Client: The target is a bacterial WGR domain-containing protein, with this sequence: MIKLYRKNSDGIEYWETWENKGEHTIHWGRAGDRGKSETVRGSFFRSAEKAVAAQIAEKKKEGFQEINDLETLMIEYAVEGMGSTADLDKRHRLEERMNETLGWTGLGNCDGGSIGSGTMEVCCFVVDFDIAAKAVSADLAGTEFANFTRIYREE

The starting minibinder is: GSREDPITLEIGNEYRVEVFLDDDLVPVIEVWPKNEDVERTEPLMRRLEKRAPRAIRRLRRAAAA

A model of the two together, with the target as the first chain:
């Protein structure tokens, strides 16, 4: 899997590719938007892998690059003590939701969470905290996850 | 936060981690792979290094109260 980004005055563009069971997918858009997907097919003269490699090279020439120092976005909830099984189940559902939302909007991914000492948290790695915080807040509004105590950037 | 009342972390689907303070208030981190196929790689270890300091600060803050 390769994820490339280009920053400009209006925001961040993403372009990513992955392979699953021999099928190559390209997904692109503006960070925070779900974007577009396309399947890369090989031809008689060039494999799908070589076609993807050529597109990667073209994107890098266009100024797209990898980002290696993602920001950490935390979503925090209050629990009693070590939390209940219901709290843990809710955290796991939130982790799945964030992985889907952040992944399909080019913003990042969820990397699990924690529970204990009166707090439950979900940890996400994102390309831009401000864009991601807005997207997360909007996604969680009106759901069982709306009762977070804060969304914050971890140092 | 003692061994009996730790902060429990999950790092992706790869690790379960327990963080607590021992009797001398020294942080202890115990890490278990969530399945037998999990390998200790530099990217996975870096994710742990990003998560553990937060848990330690939470434990120390609770112990000071």
């Amino acid at each position: 899997m390769i994820k490339l980004y280009r920053k400009n005055s209006d925001g961040i563009e993403y372009w990513e590719t992955w392979e699953n069971k021999g099928e190559h997918t390209i997904h692109w858009g503006r960070a925070g938007d779900r974007g577009k997907s396309e399947t890369v097919r090989g031809s008689f003269f060039r494999s799908a892998e070589k076609a993807v490699a050529a597109q990667i090279a073209e994107k890098k020439k266009e100024g797209f690059q990898e980002i290696n120092d993602l920001e950490t976005l935390m979503i925090e909830y209050a629990v009693e003590g070590m939390g209940s099984t219901a709290d843990l189940d809710k955290r796991h559902r939130l982790e799945e939701r964030m992985n889907e939302t952040l992944g399909w909007t080019g913003l990042g991914n969820c990397d699990g969470g924690s529970i204990g000492s009166g707090t439950m948290e979900v940890c996400c790695f994102v390309v831009d905290f401000d864009i991601a915080a807005k997207a997360v807040s909007a996604d969680l509004a009106g759901t069982e996850f709306a009762n977070f105590t804060r969304i914050y950037r971890e140092e | 936060g003692s061994r009996e009342d730790p902060i429990t972390l999950e790092i992706g689907n790869e690790y379960r981690v327990e963080v607590f303070l021992d009797d001398d208030l020294v942080p202890v981190i115990e890490v278990w792979p969530k399945n037998e196929d999990v390998e200790r790689t530099e990217p996975l270890m870096r994710r742990l290094e990003k998560r553990a300091p937060r848990a330690i600060r939470r434990l120390r803050r609770a112990a000071a109260a």

Consultant: All structures and binding outcomes here are model predictions, and experiments might show something different.

Client: Is the mutant with serine in place of the binder's Arg54 worse at binding than the starting design?

Consultant: No, it is predicted to be better. Arg54, on the binder's helix, forms salt bridges with the target's Glu76 and Glu121 and a hydrogen bond to Tyr152, but lies near its like-charged Arg150. Serine hydrogen-bonds to Glu121 and Tyr152, and the binder's Arg58 now packs against Glu121. A small polar group probably relieves crowding and repulsion here. This mutant becomes the parent.

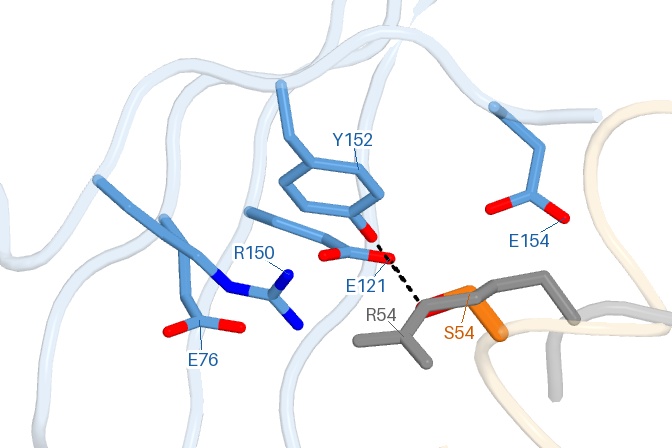
Serine in place of Arg54 near the target's Glu121, Arg150 and Tyr152, with the old side chain gray, the new one orange and target residues blue. These views use one predicted model apiece and draw its polar contacts as dashes; the discussion ignores those that don't recur across predictions.

Client: Could leucine in place of Thr8, with valine in place of Arg47, boost binding?

Consultant: No, predicted binding drops sharply, so the parent stays. Thr8, on the binder's first strand, makes a backbone hydrogen bond with the target's Ile115. Arg47, on the helix, forms a salt bridge with the target's Asp111 and rests against Phe125. Valine cannot supply that charge, but the mutant has no reliable pose, and either substitution could be responsible.

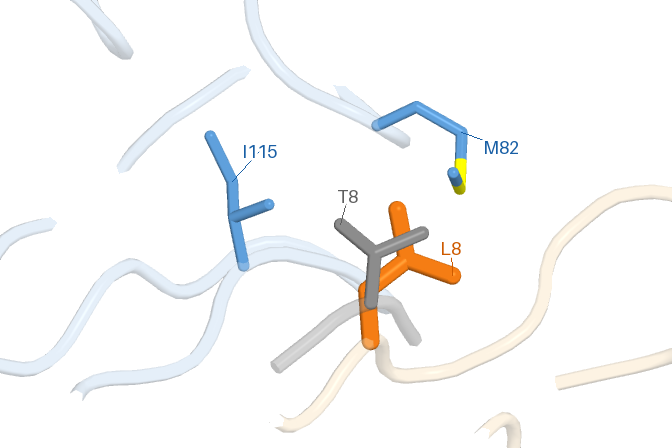
Leucine in place of Thr8, with the target's Met82 and Ile115.

Client: Summarise the effect of aspartate in place of Glu10 and valine in place of Ile11.

Consultant: Predicted binding is essentially unaltered, and neither is kept. On the first strand, Asp10 preserves glutamate's salt bridge to the target's Arg91, hydrogen bond to His92 and backbone bond to Gly113. Residue 11 only grazes the target's Asp111 either way. The binder's Arg47 and Arg51 lose some packing, but shorter side chains of the same character seem tolerated.

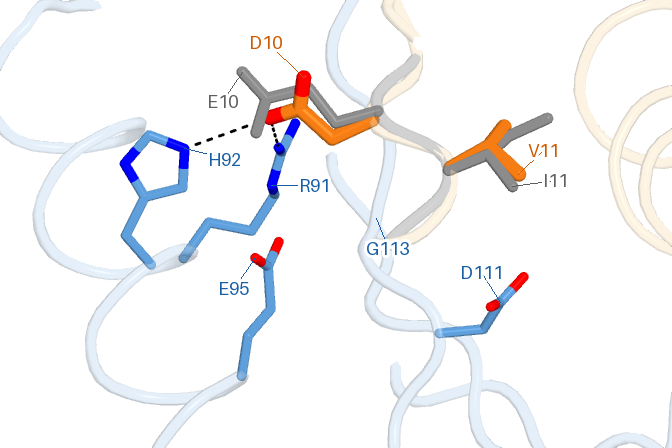
Aspartate in place of Glu10 and valine in place of Ile11, with the target's Arg91, His92 and Asp111.

Client: With asparagine in place of Gly12 and isoleucine in place of Arg51, does the mutant retain, exceed or fall short of the parent's binding?

Consultant: It falls far short in the predictions and is dropped. In the parent, loop residue Gly12 bonds backbone to backbone with the target's Asp111, while helical Arg51 hydrogen-bonds to the backbone of Asp111 and Gly113 and packs against Cys123. No convincing complex emerges. Isoleucine's side chain cannot donate those bonds, and asparagine may strain the loop.

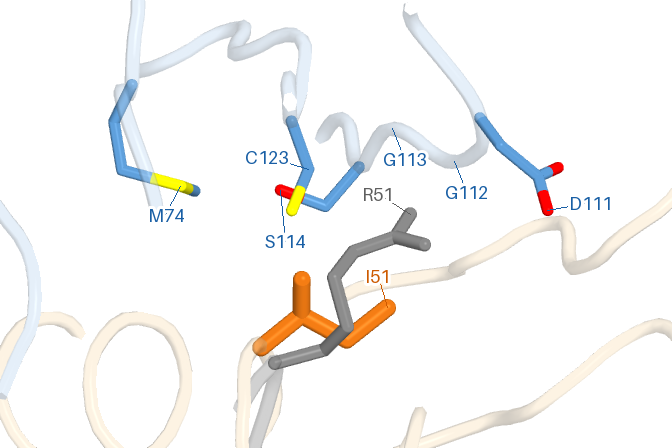
Isoleucine in place of Arg51, with the target's Asp111, Gly113 and Cys123.

Client: Is the mutant with methionine in place of Lys50 a worse binder than the parent?

Consultant: Yes, it is predicted to be much worse, so lysine stays. Both side chains reach from the helix to the target's Phe125. The binder's Arg47 and Arg51 lose some packing, but they also do so in the neutral Asp10 and Val11 mutant, so the contacts don't explain the drop. Lysine's positive charge may matter beside this acidic target.

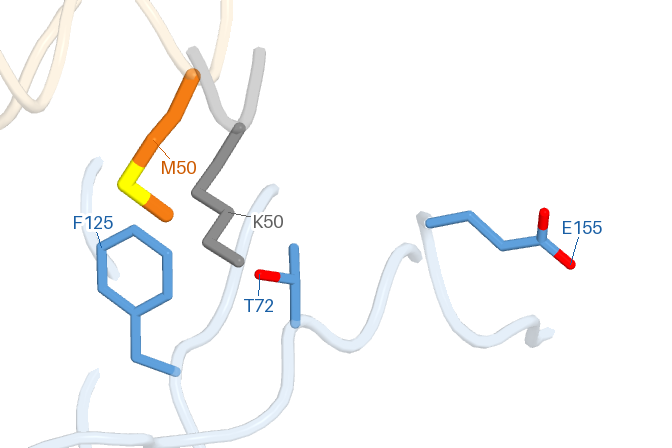
Methionine in place of Lys50, with the target's Thr72, Phe125 and Glu155.

Client: Could isoleucine in place of Leu9 and glutamine in place of Arg58 strengthen binding?

Consultant: No, they likely weaken it greatly, and the parent stands. On the first strand, Ile9 packs against the target's Ser114 as leucine does. Helical Arg58 hydrogen-bonds to the target's Ser114, Gly116 and Thr119 and forms a salt bridge with Glu121, whereas the shorter, neutral glutamine only brushes that patch. The binder's Lys50 and Arg51 lose contacts too. I suspect the missing arginine, though it isn't tested alone.

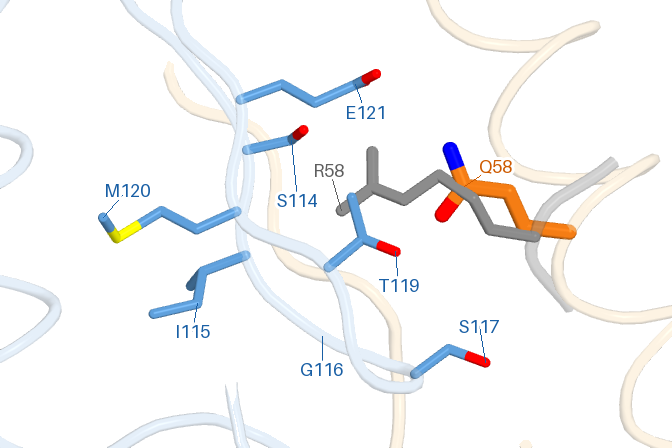
Glutamine in place of Arg58, with the target's Ser114, Gly116, Thr119 and Glu121.

Client: What is the consequence of leucine in place of Arg51 and alanine in place of Ser54?

Consultant: Greatly reduced predicted binding, with no dependable pose, so both are discarded. These helix substitutions remove the groups through which Arg51 bonds to the target's backbone at Asp111 and Gly113, and Ser54 to its Glu121 and Tyr152. Hydrocarbon side chains plausibly leave those polar partners unsatisfied.

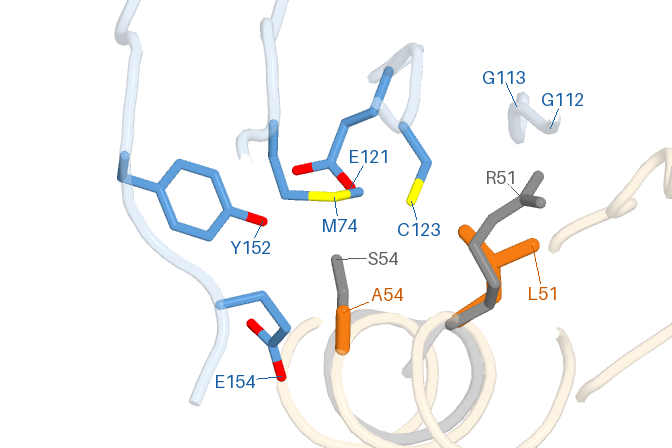
Leucine in place of Arg51 and alanine in place of Ser54, with the target's Gly113, Glu121 and Tyr152.

Client: Does threonine in place of Leu9, with methionine in place of Ile11, match, beat or trail the parent?

Consultant: It is predicted to trail badly and is set aside. In the parent, Leu9 lies against the target's Ser114 and Ile11 hardly meets its Asp111. The mutant's placement is too uncertain to read contacts from. A more polar residue at 9 or a more flexible one at 11 might unsettle the strand that pairs with the target.

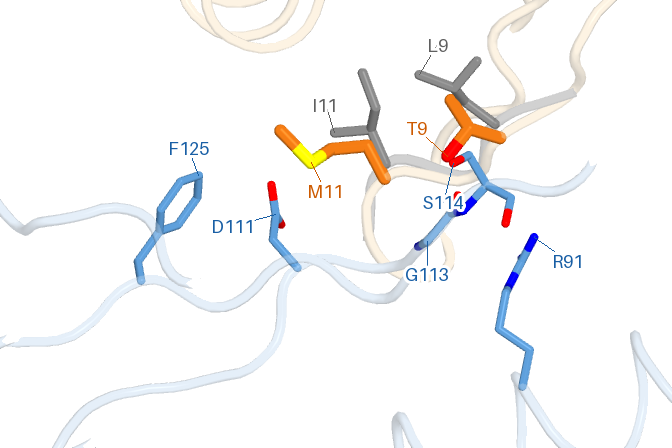
Threonine in place of Leu9 and methionine in place of Ile11, overlaid on the parent's pose near the target's Asp111 and Ser114.

Client: Is the mutant with leucine in place of Thr8 and proline in place of Glu36 worse than the parent?

Consultant: No, its predicted binding is better, and it becomes the parent. Leu8 keeps the backbone bond to the target's Ile115 and adds hydrophobic packing against Met82, which the binder's Pro6 now touches too. Loop residue 36 has no lasting target contact before or after, though proline might stiffen the loop, so the credit can't be divided. Leu8's presence here suggests that Val47 caused the earlier loss.

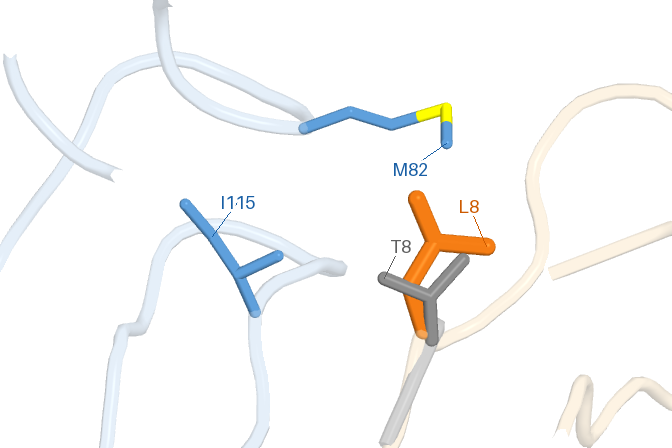
Leucine in place of Thr8, with the target's Met82 and Ile115.

Client: Could leucine in place of Arg51 and asparagine in place of Arg58 improve affinity?

Consultant: No, computed affinity falls steeply, so both arginines stay. Leu51 still touches the target's Cys123 but loses the salt bridge to Asp111 and the bonds to the target's backbone. Asn58 hydrogen-bonds to the target's Thr119 and Glu121 but gives up the salt bridge and the bonds to Ser114 and Gly116. The binder's Gly12 also releases Asp111. A new salt bridge from its Arg61 to the target's Glu76 apparently cannot compensate.

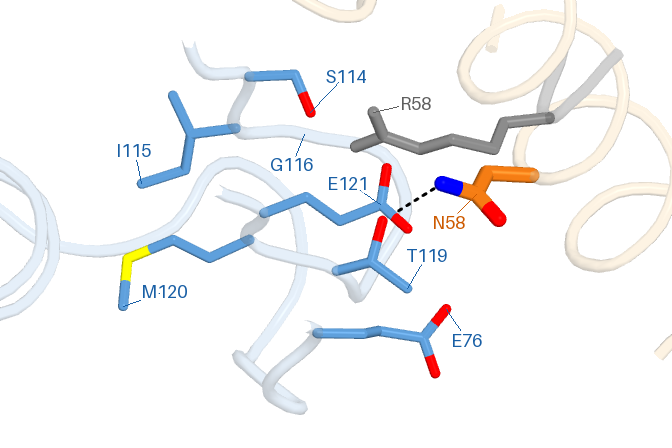
Asparagine in place of Arg58, with the target's Ser114, Thr119 and Glu121.

Client: Summarise what lysine in place of Glu10 and proline in place of Gly12 do.

Consultant: They sharply reduce predicted binding and are rejected, with no credible pose emerging. Lysine puts a positive charge where Glu10 pairs with the target's Arg91. Proline lacks a backbone NH and constrains the loop where Gly12 bonds to the target's Asp111. Either could disrupt this end of the strand pairing.

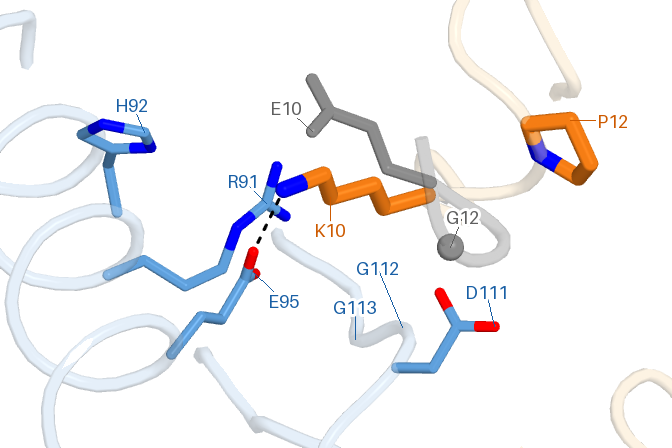
Lysine in place of Glu10 and proline in place of Gly12, with the target's Arg91, His92 and Asp111.

Client: Does asparagine in place of Asp5, with threonine in place of Arg57, retain, exceed or fall short of the parent's binding?

Consultant: It is expected to fall well short, so the parent is unchanged. In the binder's opening loop, Asn5 packs against the target's Met82 just as aspartate does. On the helix, short, neutral Thr57 loses arginine's salt bridge to the target's Glu154 and finds no replacement. That is the likelier cause, though the pair isn't separated.

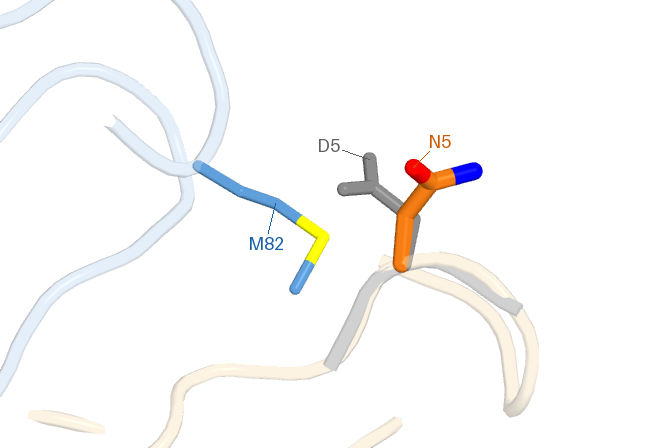
Asparagine in place of Asp5, with the target's Met82.

Client: Is binding worse with histidine in place of Asp5 and isoleucine in place of Leu9?

Consultant: No, it is predicted to improve, making this the new parent. His5 and Ile9 keep their predecessors' contacts with the target's Met82 and Ser114. The binder's Arg47 regains packing on Phe125 and Arg51 on Gly113, while Arg58 loses its bond to Gly116. Histidine's ring may suit methionine, and isoleucine favors strands, but neither is isolated. The result does point toward Gln58 as the problem in the earlier Ile9 mutant.

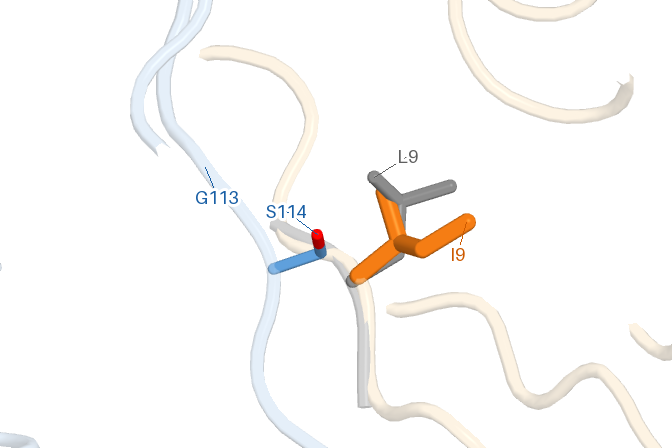
Isoleucine in place of Leu9, with the target's Gly113 and Ser114.

Client: Could glycine in place of Leu25 and methionine in place of Lys50 boost binding?

Consultant: No, they likely cut it severely and aren't carried forward. Residue 25, on the third strand, makes no stable target contact in either form, though glycine could loosen the fold. Met50 still meets the target's Phe125, while the binder's Arg51 loses its hold on Gly113. Methionine alone already fares badly on an earlier parent, so it may be sufficient here.

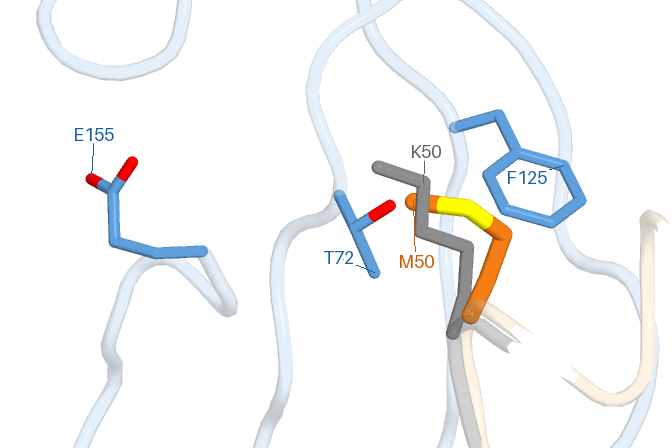
Methionine in place of Lys50, with the target's Thr72, Phe125 and Glu155.

Client: What follows from asparagine in place of Arg47 and glutamine in place of Ser54?

Consultant: Much weaker predicted binding and no trustworthy pose, so the parent remains. Asparagine lacks the charge and reach that Arg47 brings to the target's Asp111 and Phe125. Glutamine can hydrogen-bond, but may fit less neatly than serine beside the target's Glu121 and Tyr152. Their separate effects are unknown.

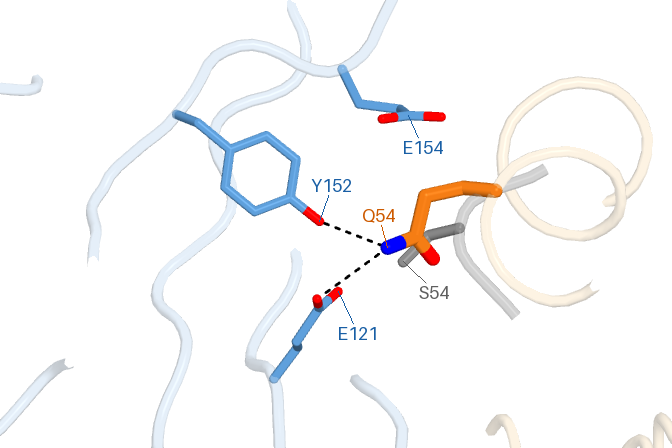
Glutamine in place of Ser54, with the target's Glu121, Tyr152 and Glu154.

Client: Does aspartate in place of Asn13, with leucine in place of Tyr15, match, beat or trail the parent?

Consultant: It beats the parent in the predictions and replaces it. Residue 13 lies in the loop after the first strand and residue 15 on the second strand. Neither steadily touches the target before or after, so contacts don't explain the gain. An effect on the binder's own fold is possible.

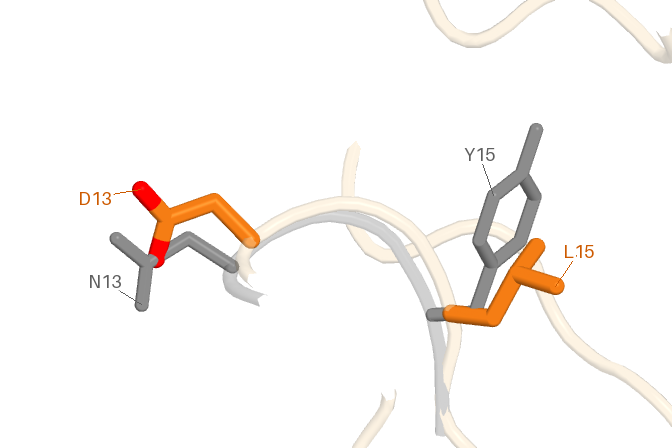
Aspartate in place of Asn13 and leucine in place of Tyr15, with no target residue close enough to draw.

Client: Is the mutant with serine in place of Arg57 and arginine in place of Leu59 a worse binder?

Consultant: Yes, far worse by prediction, and it is dropped. No well-defined complex emerges. Serine removes the charge that pairs with the target's Glu154, as threonine does at this position. Leu59 only skims the target's Ser117, so arginine there might instead disturb how the binder's helix packs.

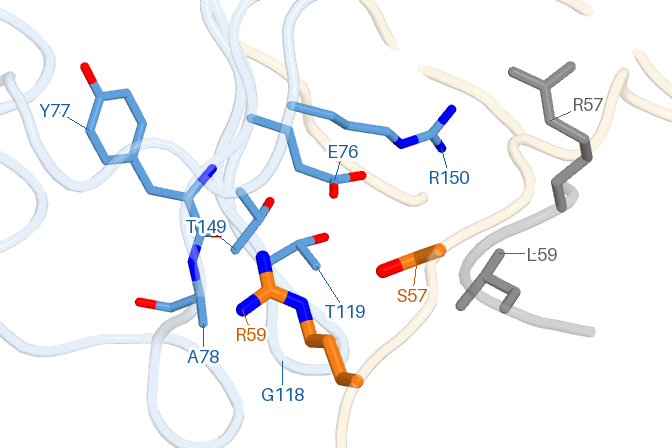
Serine in place of Arg57 and arginine in place of Leu59, overlaid on the parent's pose near the target's Glu76, Thr119 and Arg150.

Client: Could arginine in place of Ile11 and asparagine in place of Arg61 raise affinity?

Consultant: No, they likely lower it greatly, so neither is kept. Asn61 would remove the helix's like-charge encounter with the target's Arg150, yet the mutant has no reliable pose. Ile11 scarcely reaches the target's Asp111, so the parent's contacts offer little explanation. Since valine is tolerated there, while mutants with methionine or arginine fare badly, the strand may need a compact, branched hydrophobic residue.

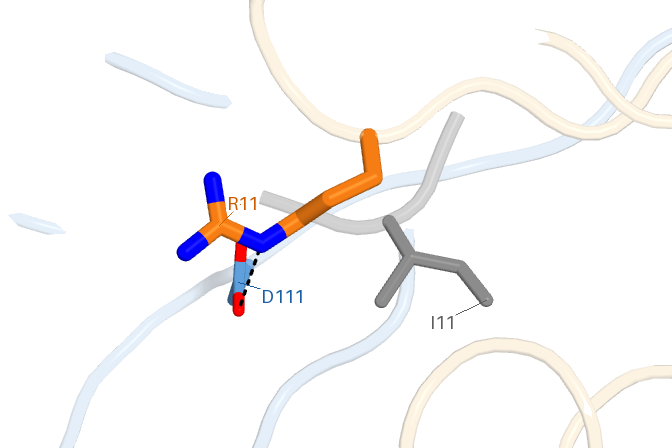
Arginine in place of Ile11, with the target's Asp111.

Client: Summarise the effect of aspartate in place of Glu4.

Consultant: Predicted binding is about the same, and the parent stays. Glu4, in the opening loop, just grazes the target's Met82. Aspartate keeps the charge and loses that marginal contact, which seems to contribute little.

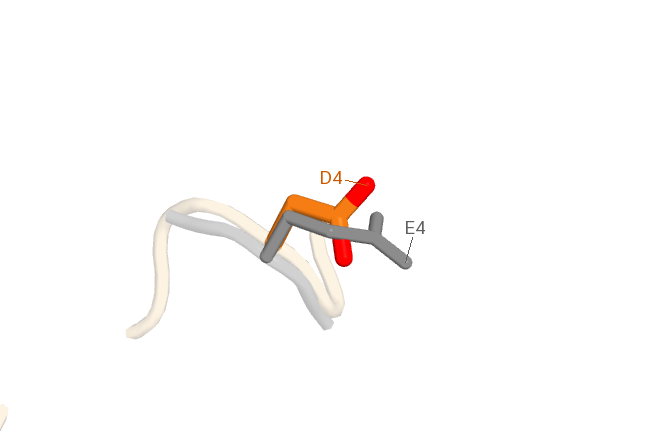
Aspartate in place of Glu4, with no target residue close enough to draw.

Client: Which design is best overall?

Consultant: The current parent, carrying His5, Leu8, Ile9, Asp13, Leu15, Pro36 and Ser54. It is predicted to bind far better than the start, with a confidently modelled interface. Its sequence is: GSREHPILIEIGDELRVEVFLDDDLVPVIEVWPKNPDVERTEPLMRRLEKRAPSAIRRLRRAAAA

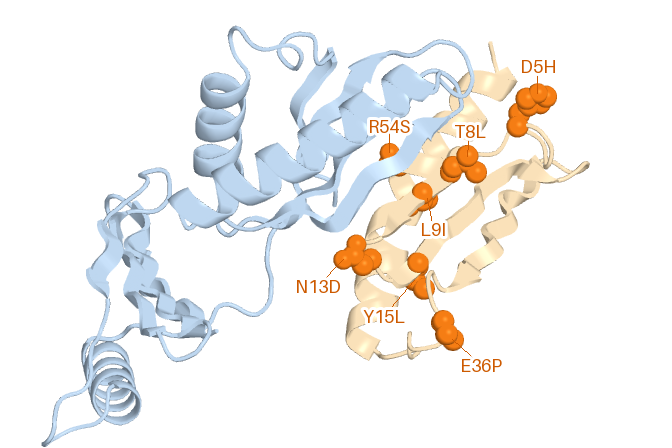
The whole final complex, with the target pale blue, the binder pale orange and side chains that differ from the start as orange spheres.

Client: What does this target want from a binder?

Consultant: The predictions favor a strand and helix working together. Binder residues 8, 10 and 12 pair through their backbones with the target's Ile115, Gly113 and Asp111. The favored side chains are hydrophobic at 7, 9 and 11, acidic at 10 for the target's Arg91 and His92, and glycine at 12. His5, Pro6 and Leu8 cover the target's Met82.

On the helix, they favor long, positive side chains: Arg47 for the target's Asp111, Lys50 beside Phe125, Arg51 for the backbone at Asp111 and Gly113, Arg57 for Glu154, and Arg58 for Ser114, Thr119 and Glu121. Position 54, near the target's Arg150, does better with small, polar serine.

They argue against neutralizing those basic residues, reversing the charge at 10, replacing Gly12 or putting long side chains at 11. Most of this evidence comes from paired substitutions, so the clearest single-position lessons are serine over arginine at 54 and lysine over methionine at 50.